User: What chemical problem does this site on the four helix bundle protein from the Bacillus cereus group pose for a nanobody?

Target sequence: MIDVKDPVFISYCESLIDKTYKILPLYEEKNVGLASNIESLVIEVFGLHRVIDKLRLSAEYVTLVSTLKALEIYIKEDVISHREIKREVFKCIGLIKKIREVAMQSGE

Starting nanobody: EVQLVESGGGLVQAGESLRLSCAASGSIANYEVIGWYRQPPGKQREGVAAILQMRPPGYAESVKGRFAISKANAKNTVYLQMNSLRPEDTAVYYCKVRLLNIDYWGQGTQVTVSS

Predicted structure:
């Protein structure tokens, strides 16, 4: 079990931000693997609650998982616009940043 | 097991409205996905609108602002309100419900929009 305050987890959040941001160019190029890419990201982010202690207590984390799962489905069903994808991607990035900010403040 | 029956299709003029209904034979309260899909003449089936639990509905770019999906749990029925119809909306419309990772599809209802 790794604590949410661990510097390893804080640094890992930067990787999640990068992966989340890359949803946009994959969508713009109409990459057929986009939905699979988001599915993998959902699995990765959801699995963190089994490794990072107290992460499941974070409202931001719960919202992040839920938002990514919904985005995967909307894209698979082709019922979402580019503007909406952009909005949801930046929402997810904001949630990851909040999780990281709380962890950094606690690590003082 | 759930059976879905669509109704409300027909022939209309461009600019008019139609409301499609999808009646389910069993409870759909625990749905994972509820959606409307359409197959235009000579084309593959495409998504139109979908709802997930506790989320705003999603819409295809071509119908956003004109179509609205809704659900009446007490009636076990899903609706698609289609406003400002265009000839390119002509298609067979299908409803789908995903329950326990299984997709249930209706038989479809024809919508024809003349110019």
């Amino acid at each position: 079990m790794i604590d949410v305050k661990d510097p390893v987890f804080i640094s890992y959040c930067e990787s999640l931000i990068d992966k989340t941001y890359k949803i946009l160019p994959l969508y713009e190029e109409k990459n057929v693997g986009l939905a699979s890419n988001i599915e993998s990201l959902v699995i990765e982010v959801f699995g963190l609650h089994r490794v990072i202690d107290k992460l499941r207590l974070s409202a931001e984390y719960v919202t992040l998982v839920s938002t990514l799962k919904a985005l995967e489905i909307y894209i698979k069903e082709d019922v979402i616009s580019h503007r909406e994808i952009k909005r949801e991607v930046f929402k997810c990035i904001g949630l990851i940043k909040k999780i990281r900010e709380v962890a950094m403040q606690s690590g003082e | 097991e759930v059976q879905l029956v669509e109704s409300g299709g027909g022939l209309v003029q461009a600019g008019e409205s139609l409301r499609l209904s999808c009646a389910a034979s069993g409870s759909i309260a625990n749905y994972e996905v509820i959606g409307w899909y359409r197959q235009p003449p000579g084309k593959q089936r495409e998504g139109v609108a979908a709802i997930l639990q506790m989320r705003p509905p999603g819409y295809a770019e071509s119908v956003k602002g004109r179509f609205a999906i809704s659900k009446a749990n007490a009636k076990n029925t899903v609706y698609l309100q289609m406003n400002s119809l265009r000839p390119e909306d002509t298609a067979v419309y299908y409803c789908k419900v995903r329950l326990l990772n299984i997709d249930y599809w209706g038989q479809g209802t024809q919508v024809t929009v003349s110019s």

Expert: The binder must cover a hydrophobic patch, the target's helical Ala70, Ile73 and Tyr74 and loop residues Val79 and Ile80, while accommodating charged neighbors such as Glu77, Glu84 and Arg87. All structures and binding effects here are computed, not measured. Numbering is sequential along each chain, not by an antibody scheme.

User: Take p.Leu52Val/p.Arg55His in CDR2 of the starting design, our reference. Leu52 rests on target Ala70, Ile73 and Tyr74. Arg55 touches target Ala70 and pairs with Glu88, close to Lys91.

Expert: Computed binding goes up, and this becomes the reference. Val52 keeps those contacts and adds a backbone hydrogen bond to Tyr74. His55 lies against target Ser66 and Ala70, hydrogen bonding to Ser66. These bonds and relief from Lys91's like charge may outweigh losing the Glu88 pairing and binder Arg98's salt bridge to target Glu77.

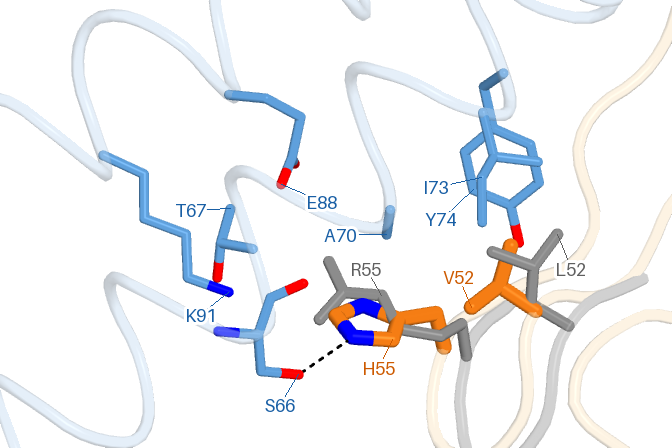
Close-up of p.Leu52Val/p.Arg55His, with old side chains gray, new ones orange and target residues, including Ser66, Ala70 and Tyr74, blue. In every panel, a dashed line is a polar contact in that particular model; the description keeps to bonds found in a majority of the models.

User: What about p.Gly58Arg/p.Tyr59His? Gly58 grazes target Tyr74 and Val79, while Tyr59 makes backbone hydrogen bonds with Val79 and Ile80.

Expert: The pair sends computed binding up and becomes the reference. Arg58 spans target Tyr74, Val79 and Ile80 and forms salt bridges with Glu84 and Glu88, though near Arg87. His59 keeps the Val79 bond, and binder Arg98 regains Glu77. Filling the space beside glycine plausibly helps, but neither replacement is tested alone.

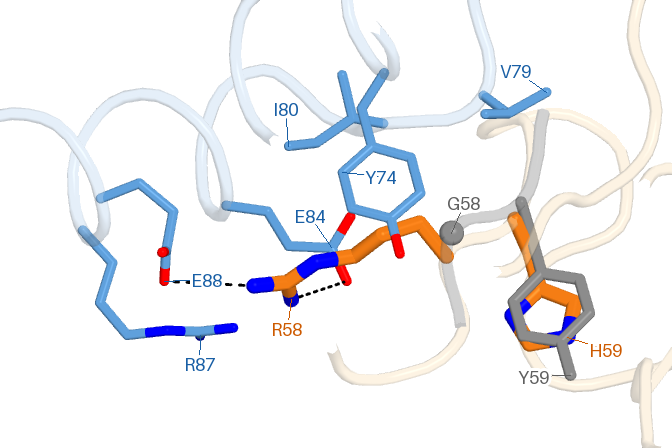
The p.Gly58Arg/p.Tyr59His replacements with target Tyr74, Val79 and Glu84.

User: And p.Ile51Ala/p.Arg98Lys? Ile51 only brushes target Tyr74; Arg98, in CDR3, pairs with target Glu77.

Expert: Computed binding stays about level, so the reference stands. Ala51 still brushes Tyr74, and Lys98 finds no lasting partner. That salt bridge seems dispensable, perhaps because binder Lys96 also pairs with Glu77.

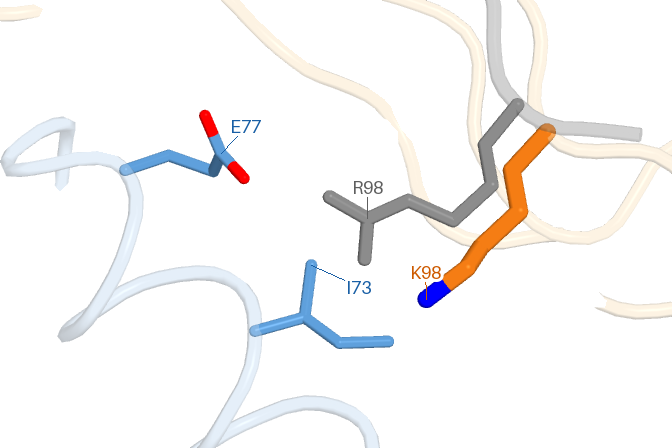
The p.Arg98Lys replacement beside target Ile73 and Glu77.

User: How does p.Pro57Ser/p.Lys96Thr fare? Pro57 skims target Tyr74, and Lys96 has its Glu77 salt bridge.

Expert: Computed binding goes down sharply, and no reliable pose emerges. Threonine cannot balance Glu77's charge, and serine lacks proline's backbone restraint, so either could be responsible.

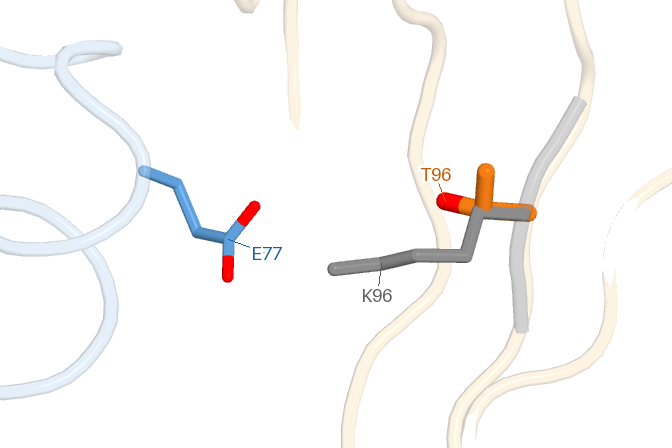
The p.Lys96Thr replacement near target Glu77, laid onto the reference pose.

User: Consider p.His55Met/p.Pro57Asn. His55 hydrogen bonds to target Ser66 and touches Ala70; Pro57 lies at Tyr74's edge.

Expert: Computed binding goes a long way down. Met55 lies along target Lys69, Ala70, Ile73 and Tyr74 without the Ser66 bonds, Asn57 has no steady contact, and binder Val52 leaves Ala70. The added hydrophobic contact apparently cannot offset a lost polar anchor or a looser loop.

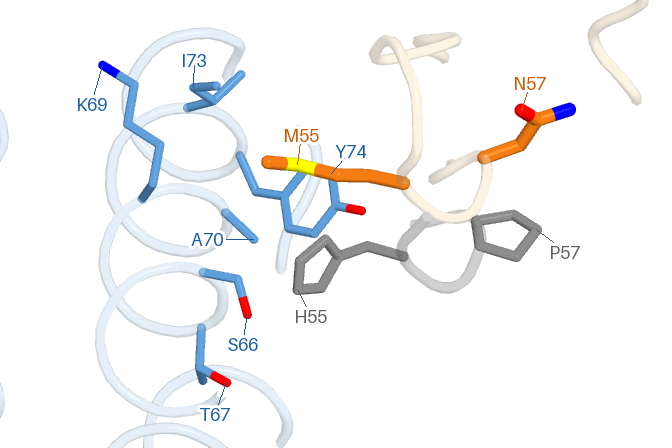
The p.His55Met/p.Pro57Asn replacements with target Ser66, Lys69 and Tyr74.

User: What of p.Arg58Gln/p.Leu100Gly? Arg58 covers target Tyr74, Val79 and Ile80 and pairs with Glu84 and Glu88. Leu100, in CDR3, has no stable contact.

Expert: Here computed binding goes up, giving a new reference. Gln58 lies against Tyr74 and Ile80 and hydrogen bonds to Glu84. Binder Ala50 gains target Val79, and His59 adds a backbone bond to target Ser81. Neutral glutamine may suit this mixed-charge patch by avoiding repulsion from target Arg87, although Gly100, still out of contact, could contribute indirectly.

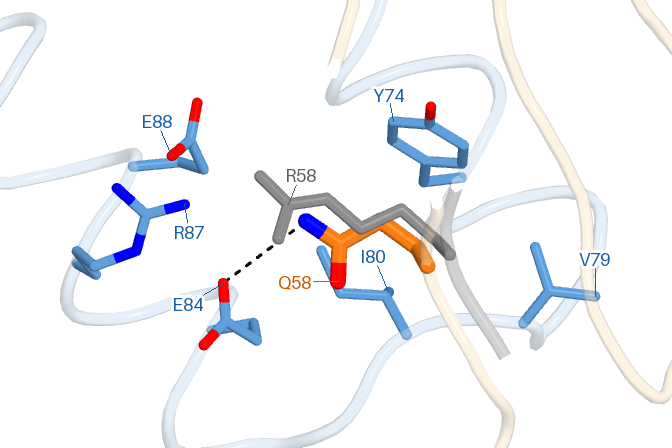
The p.Arg58Gln replacement among target Tyr74, Ile80, Glu84 and Arg87.

User: What happens with p.Val33Thr/p.His55Ile? Val33, in CDR1, meets target Ile73, and His55 bonds to target Ser66.

Expert: Down goes computed binding, by a wide margin, with no trustworthy pose. Isoleucine's side chain cannot hydrogen bond, and threonine makes a hydrophobic contact more polar; both are plausible costs.

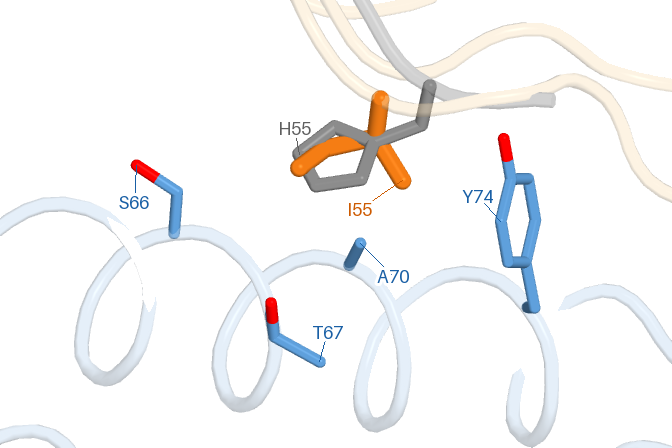
The p.His55Ile replacement near target Ser66 and Ala70.

User: And p.Ile51Leu/p.Val52Ile? Ile51 grazes target Tyr74. Val52 sits on target Ala70, Ile73 and Tyr74, with a backbone bond to Tyr74.

Expert: Computed binding goes down. Ile52 keeps the same neighbors but loses the bond, while Leu51 and binder Ala50 lose touch with Tyr74. Slightly more bulk may displace this stretch of CDR2.

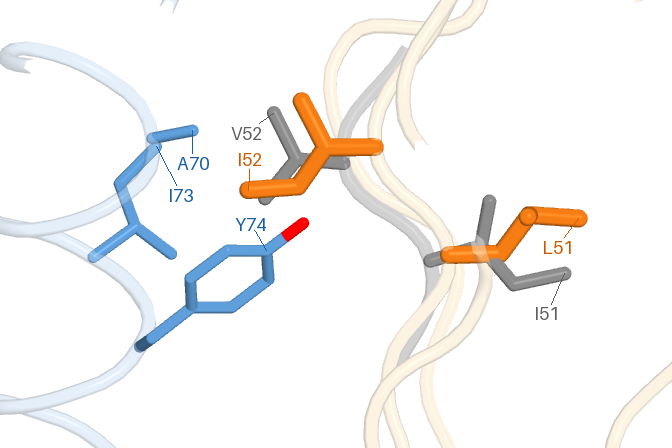
The p.Ile51Leu/p.Val52Ile replacements beside target Ala70, Ile73 and Tyr74.

User: Take p.Val52Tyr/p.Arg98His, changing the valine on that hydrophobic patch and the arginine paired with target Glu77.

Expert: This takes computed binding down. Tyr52 keeps the backbone bond and also reaches target Lys69, while His98 has no steady contact. Since losing Arg98's bridge was tolerated earlier, the bulky ring is the likelier cause, though the contacts do not show why.

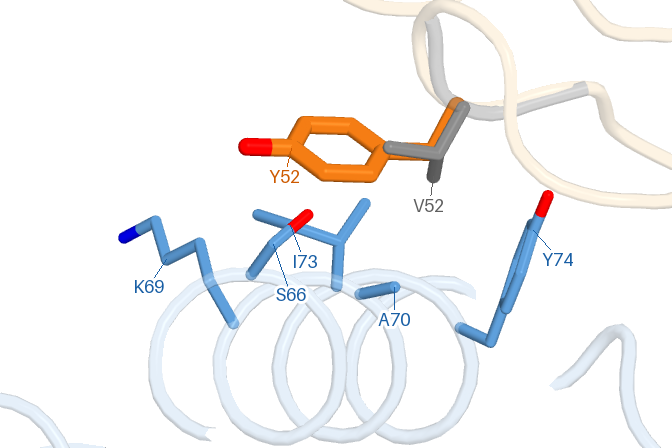
The p.Val52Tyr replacement with target Lys69, Ala70, Ile73 and Tyr74.

User: What about p.Val52Thr/p.Pro57Ala? Val52 covers target Ala70, Ile73 and Tyr74, which Pro57 just grazes.

Expert: Computed binding goes down steeply. Thr52 adds a hydrogen bond to Tyr74 but leaves Ala70, and Ala57 still grazes Tyr74. Binder His55 loses its bonds to target Ser66, and His59 its bond to Ser81. Every design lacking Pro57 drops heavily, suggesting that it shapes the loop, though it is never replaced alone.

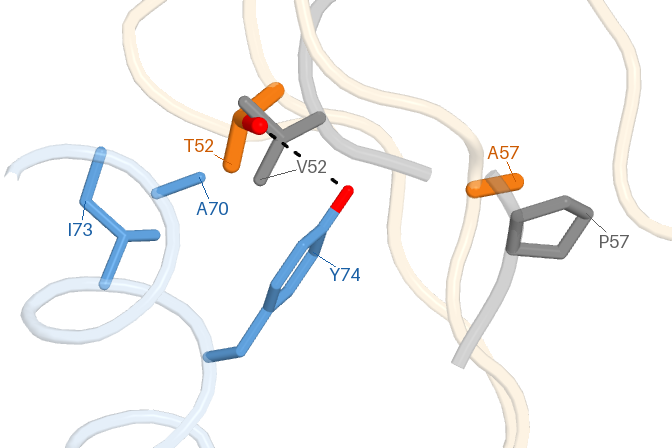
The p.Val52Thr/p.Pro57Ala replacements near target Ala70, Ile73 and Tyr74.

User: How about p.Ala50Glu/p.Val52Trp? Ala50 nestles against target Tyr74 and Val79, and Val52 against the neighboring helix surface.

Expert: Computed binding goes far down, and the pose is uncertain. Glutamate would put negative charge on a hydrophobic spot near target Glu77, and tryptophan may be too large.

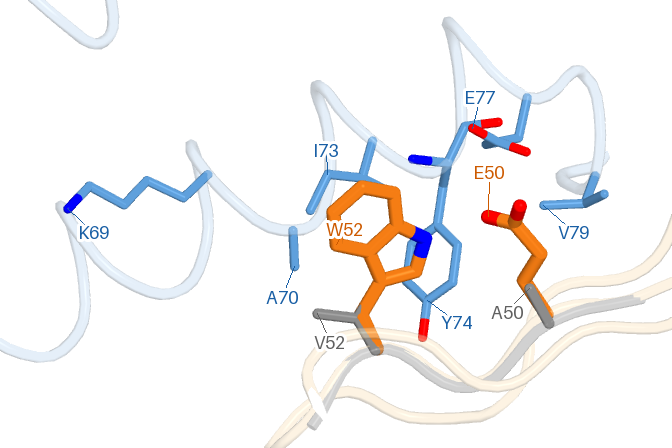
The p.Ala50Glu/p.Val52Trp replacements laid onto the reference pose, with target Tyr74, Glu77 and Val79.

User: And p.Ala50Leu/p.Val52Phe, at those same positions over target Val79, Tyr74, Ile73 and Ala70?

Expert: With these, computed binding goes down. Leu50 additionally reaches target Ile73 and Glu77, and Phe52 reaches Lys69. However, position 52's backbone bond disappears, as does binder Val33's contact with Ile73. Larger side chains probably disturb the close fit despite touching more residues.

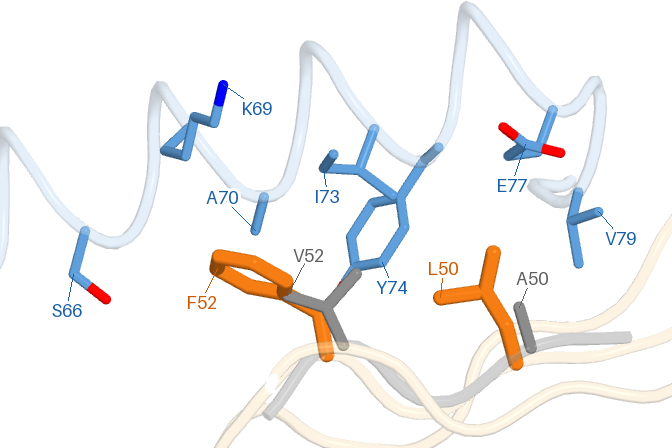
The p.Ala50Leu/p.Val52Phe replacements with target Lys69, Ile73, Tyr74 and Val79.

User: Consider p.Ile51Asn/p.His55Leu. Ile51 has only glancing contact with target Tyr74, while His55 bonds to target Ser66.

Expert: Computed binding goes down heavily, leaving no dependable pose. Like methionine and isoleucine, leucine cannot reproduce histidine's hydrogen bonding, a likely shared cost. Polar Asn51 might also unsettle the nanobody's own packing.

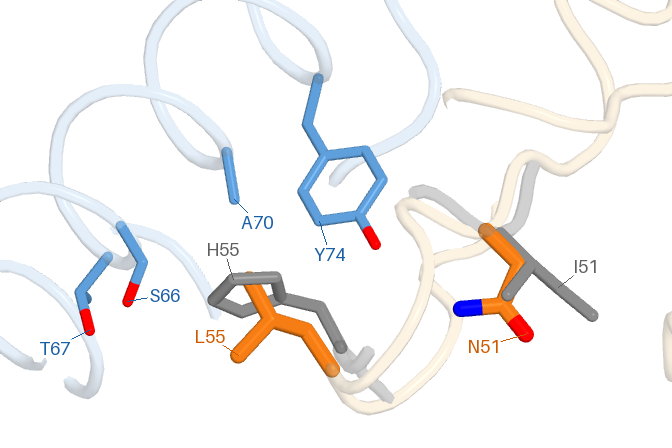
The p.Ile51Asn/p.His55Leu replacements near target Ser66, Ala70 and Tyr74.

User: What does p.Val52Leu/p.Gln58Ser do? Val52 has its backbone bond to target Tyr74; Gln58 touches Tyr74 and Ile80 and bonds to Glu84.

Expert: It brings computed binding down. Leu52 still covers the patch, but neither it nor binder Pro56 bonds to Tyr74. Ser58 touches Tyr74 and bonds to target Val79's backbone, giving up Ile80 and Glu84. Serine seems too short, and leucine may shift the loop.

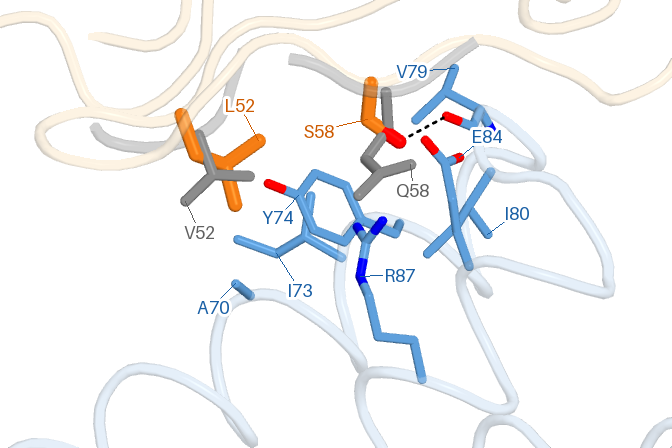
The p.Val52Leu/p.Gln58Ser replacements with target Tyr74, Val79, Ile80 and Glu84.

User: And p.Ala50Val/p.Ile51Leu? Ala50 touches target Tyr74 and Val79, and Ile51 skims Tyr74.

Expert: Computed binding goes down substantially. Val50 adds contact with target Glu77, and Leu51 has no steady partner. Binder Val52 loses its backbone bond, while Gln58 trades packing against Ile80 and Glu84 for Val79. A branched side chain at 50 may push CDR2 out of place, though Leu51 could share the cost.

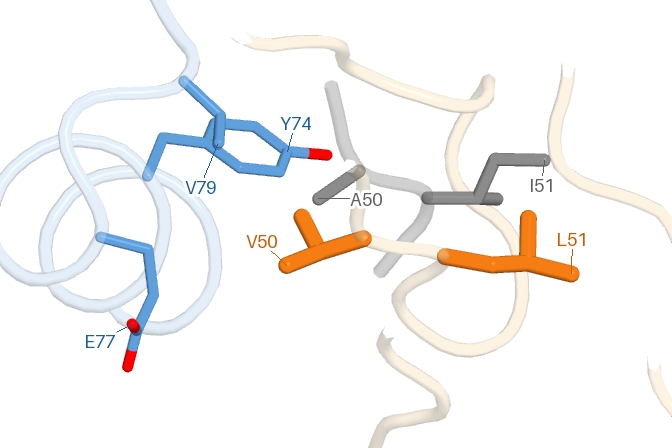
The p.Ala50Val/p.Ile51Leu replacements beside target Tyr74, Glu77 and Val79.

User: How does p.Val33Ile/p.Ala50Ser fare? Val33 meets target Ile73, and Ala50 meets Tyr74 and Val79.

Expert: By a large margin, computed binding goes down. Ile33 keeps Ile73, but Ser50 only brushes Tyr74, Glu77 and Val79. Binder His59 loses its bond to target Ser81, and Arg98 its salt bridge. A hydroxyl may suit this hydrophobic spot poorly, though Ile33's bulk could also matter.

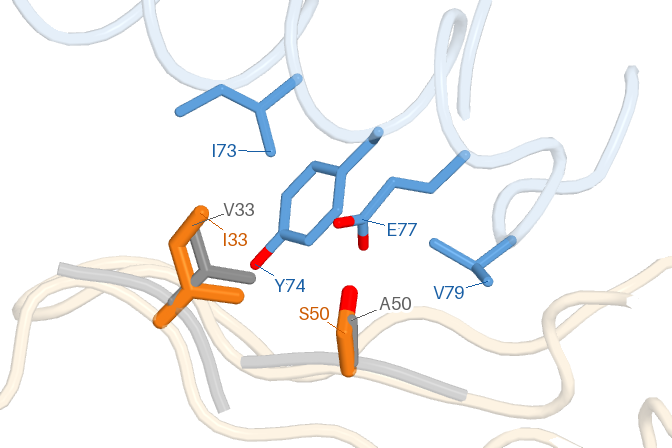
The p.Val33Ile/p.Ala50Ser replacements with target Ile73, Tyr74 and Val79.

User: Which design is best overall?

Expert: The one carrying p.Leu52Val/p.Arg55His/p.Gly58Gln/p.Tyr59His/p.Leu100Gly relative to the start. Its computed binding is far higher, and its interface is predicted with confidence.

Final sequence: EVQLVESGGGLVQAGESLRLSCAASGSIANYEVIGWYRQPPGKQREGVAAIVQMHPPQHAESVKGRFAISKANAKNTVYLQMNSLRPEDTAVYYCKVRLGNIDYWGQGTQVTVSS

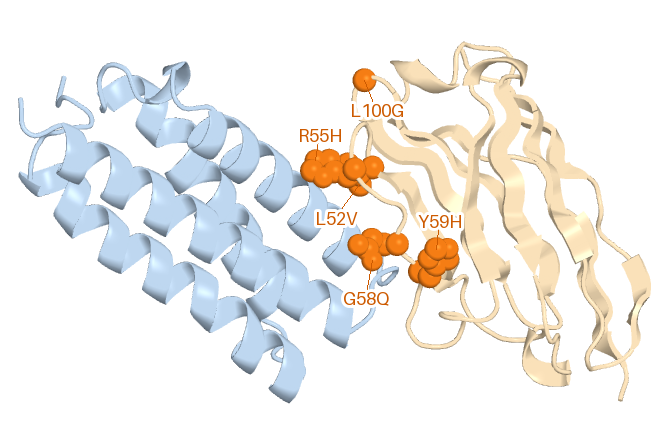
The final complex, target pale blue and binder pale orange, with side chains that differ from the start as orange spheres.

User: What does this target want from a binder?

Expert: The predictions favor a closely fitting CDR2. Small hydrophobic side chains, binder Ala50 and Val52, suit the patch formed by target Ala70, Ile73, Tyr74 and Val79, with binder Val33 alongside. Polar residues flank them: His55 bonds to target Ser66, and neutral Gln58 reaches target Glu84. Binder Pro57 probably holds the loop's shape, while His59's backbone pairs with target Val79 and Ser81.

Outside CDR2, binder Tyr37 and Lys96 engage target Glu77, and binder Lys64 pairs with target Glu84; Arg98 appears less important. The predictions argue against extra bulk or polarity at binder positions 50 and 52, hydrophobic replacements at 55, and removing Pro57. Because replacements always come in pairs, these preferences remain inferences.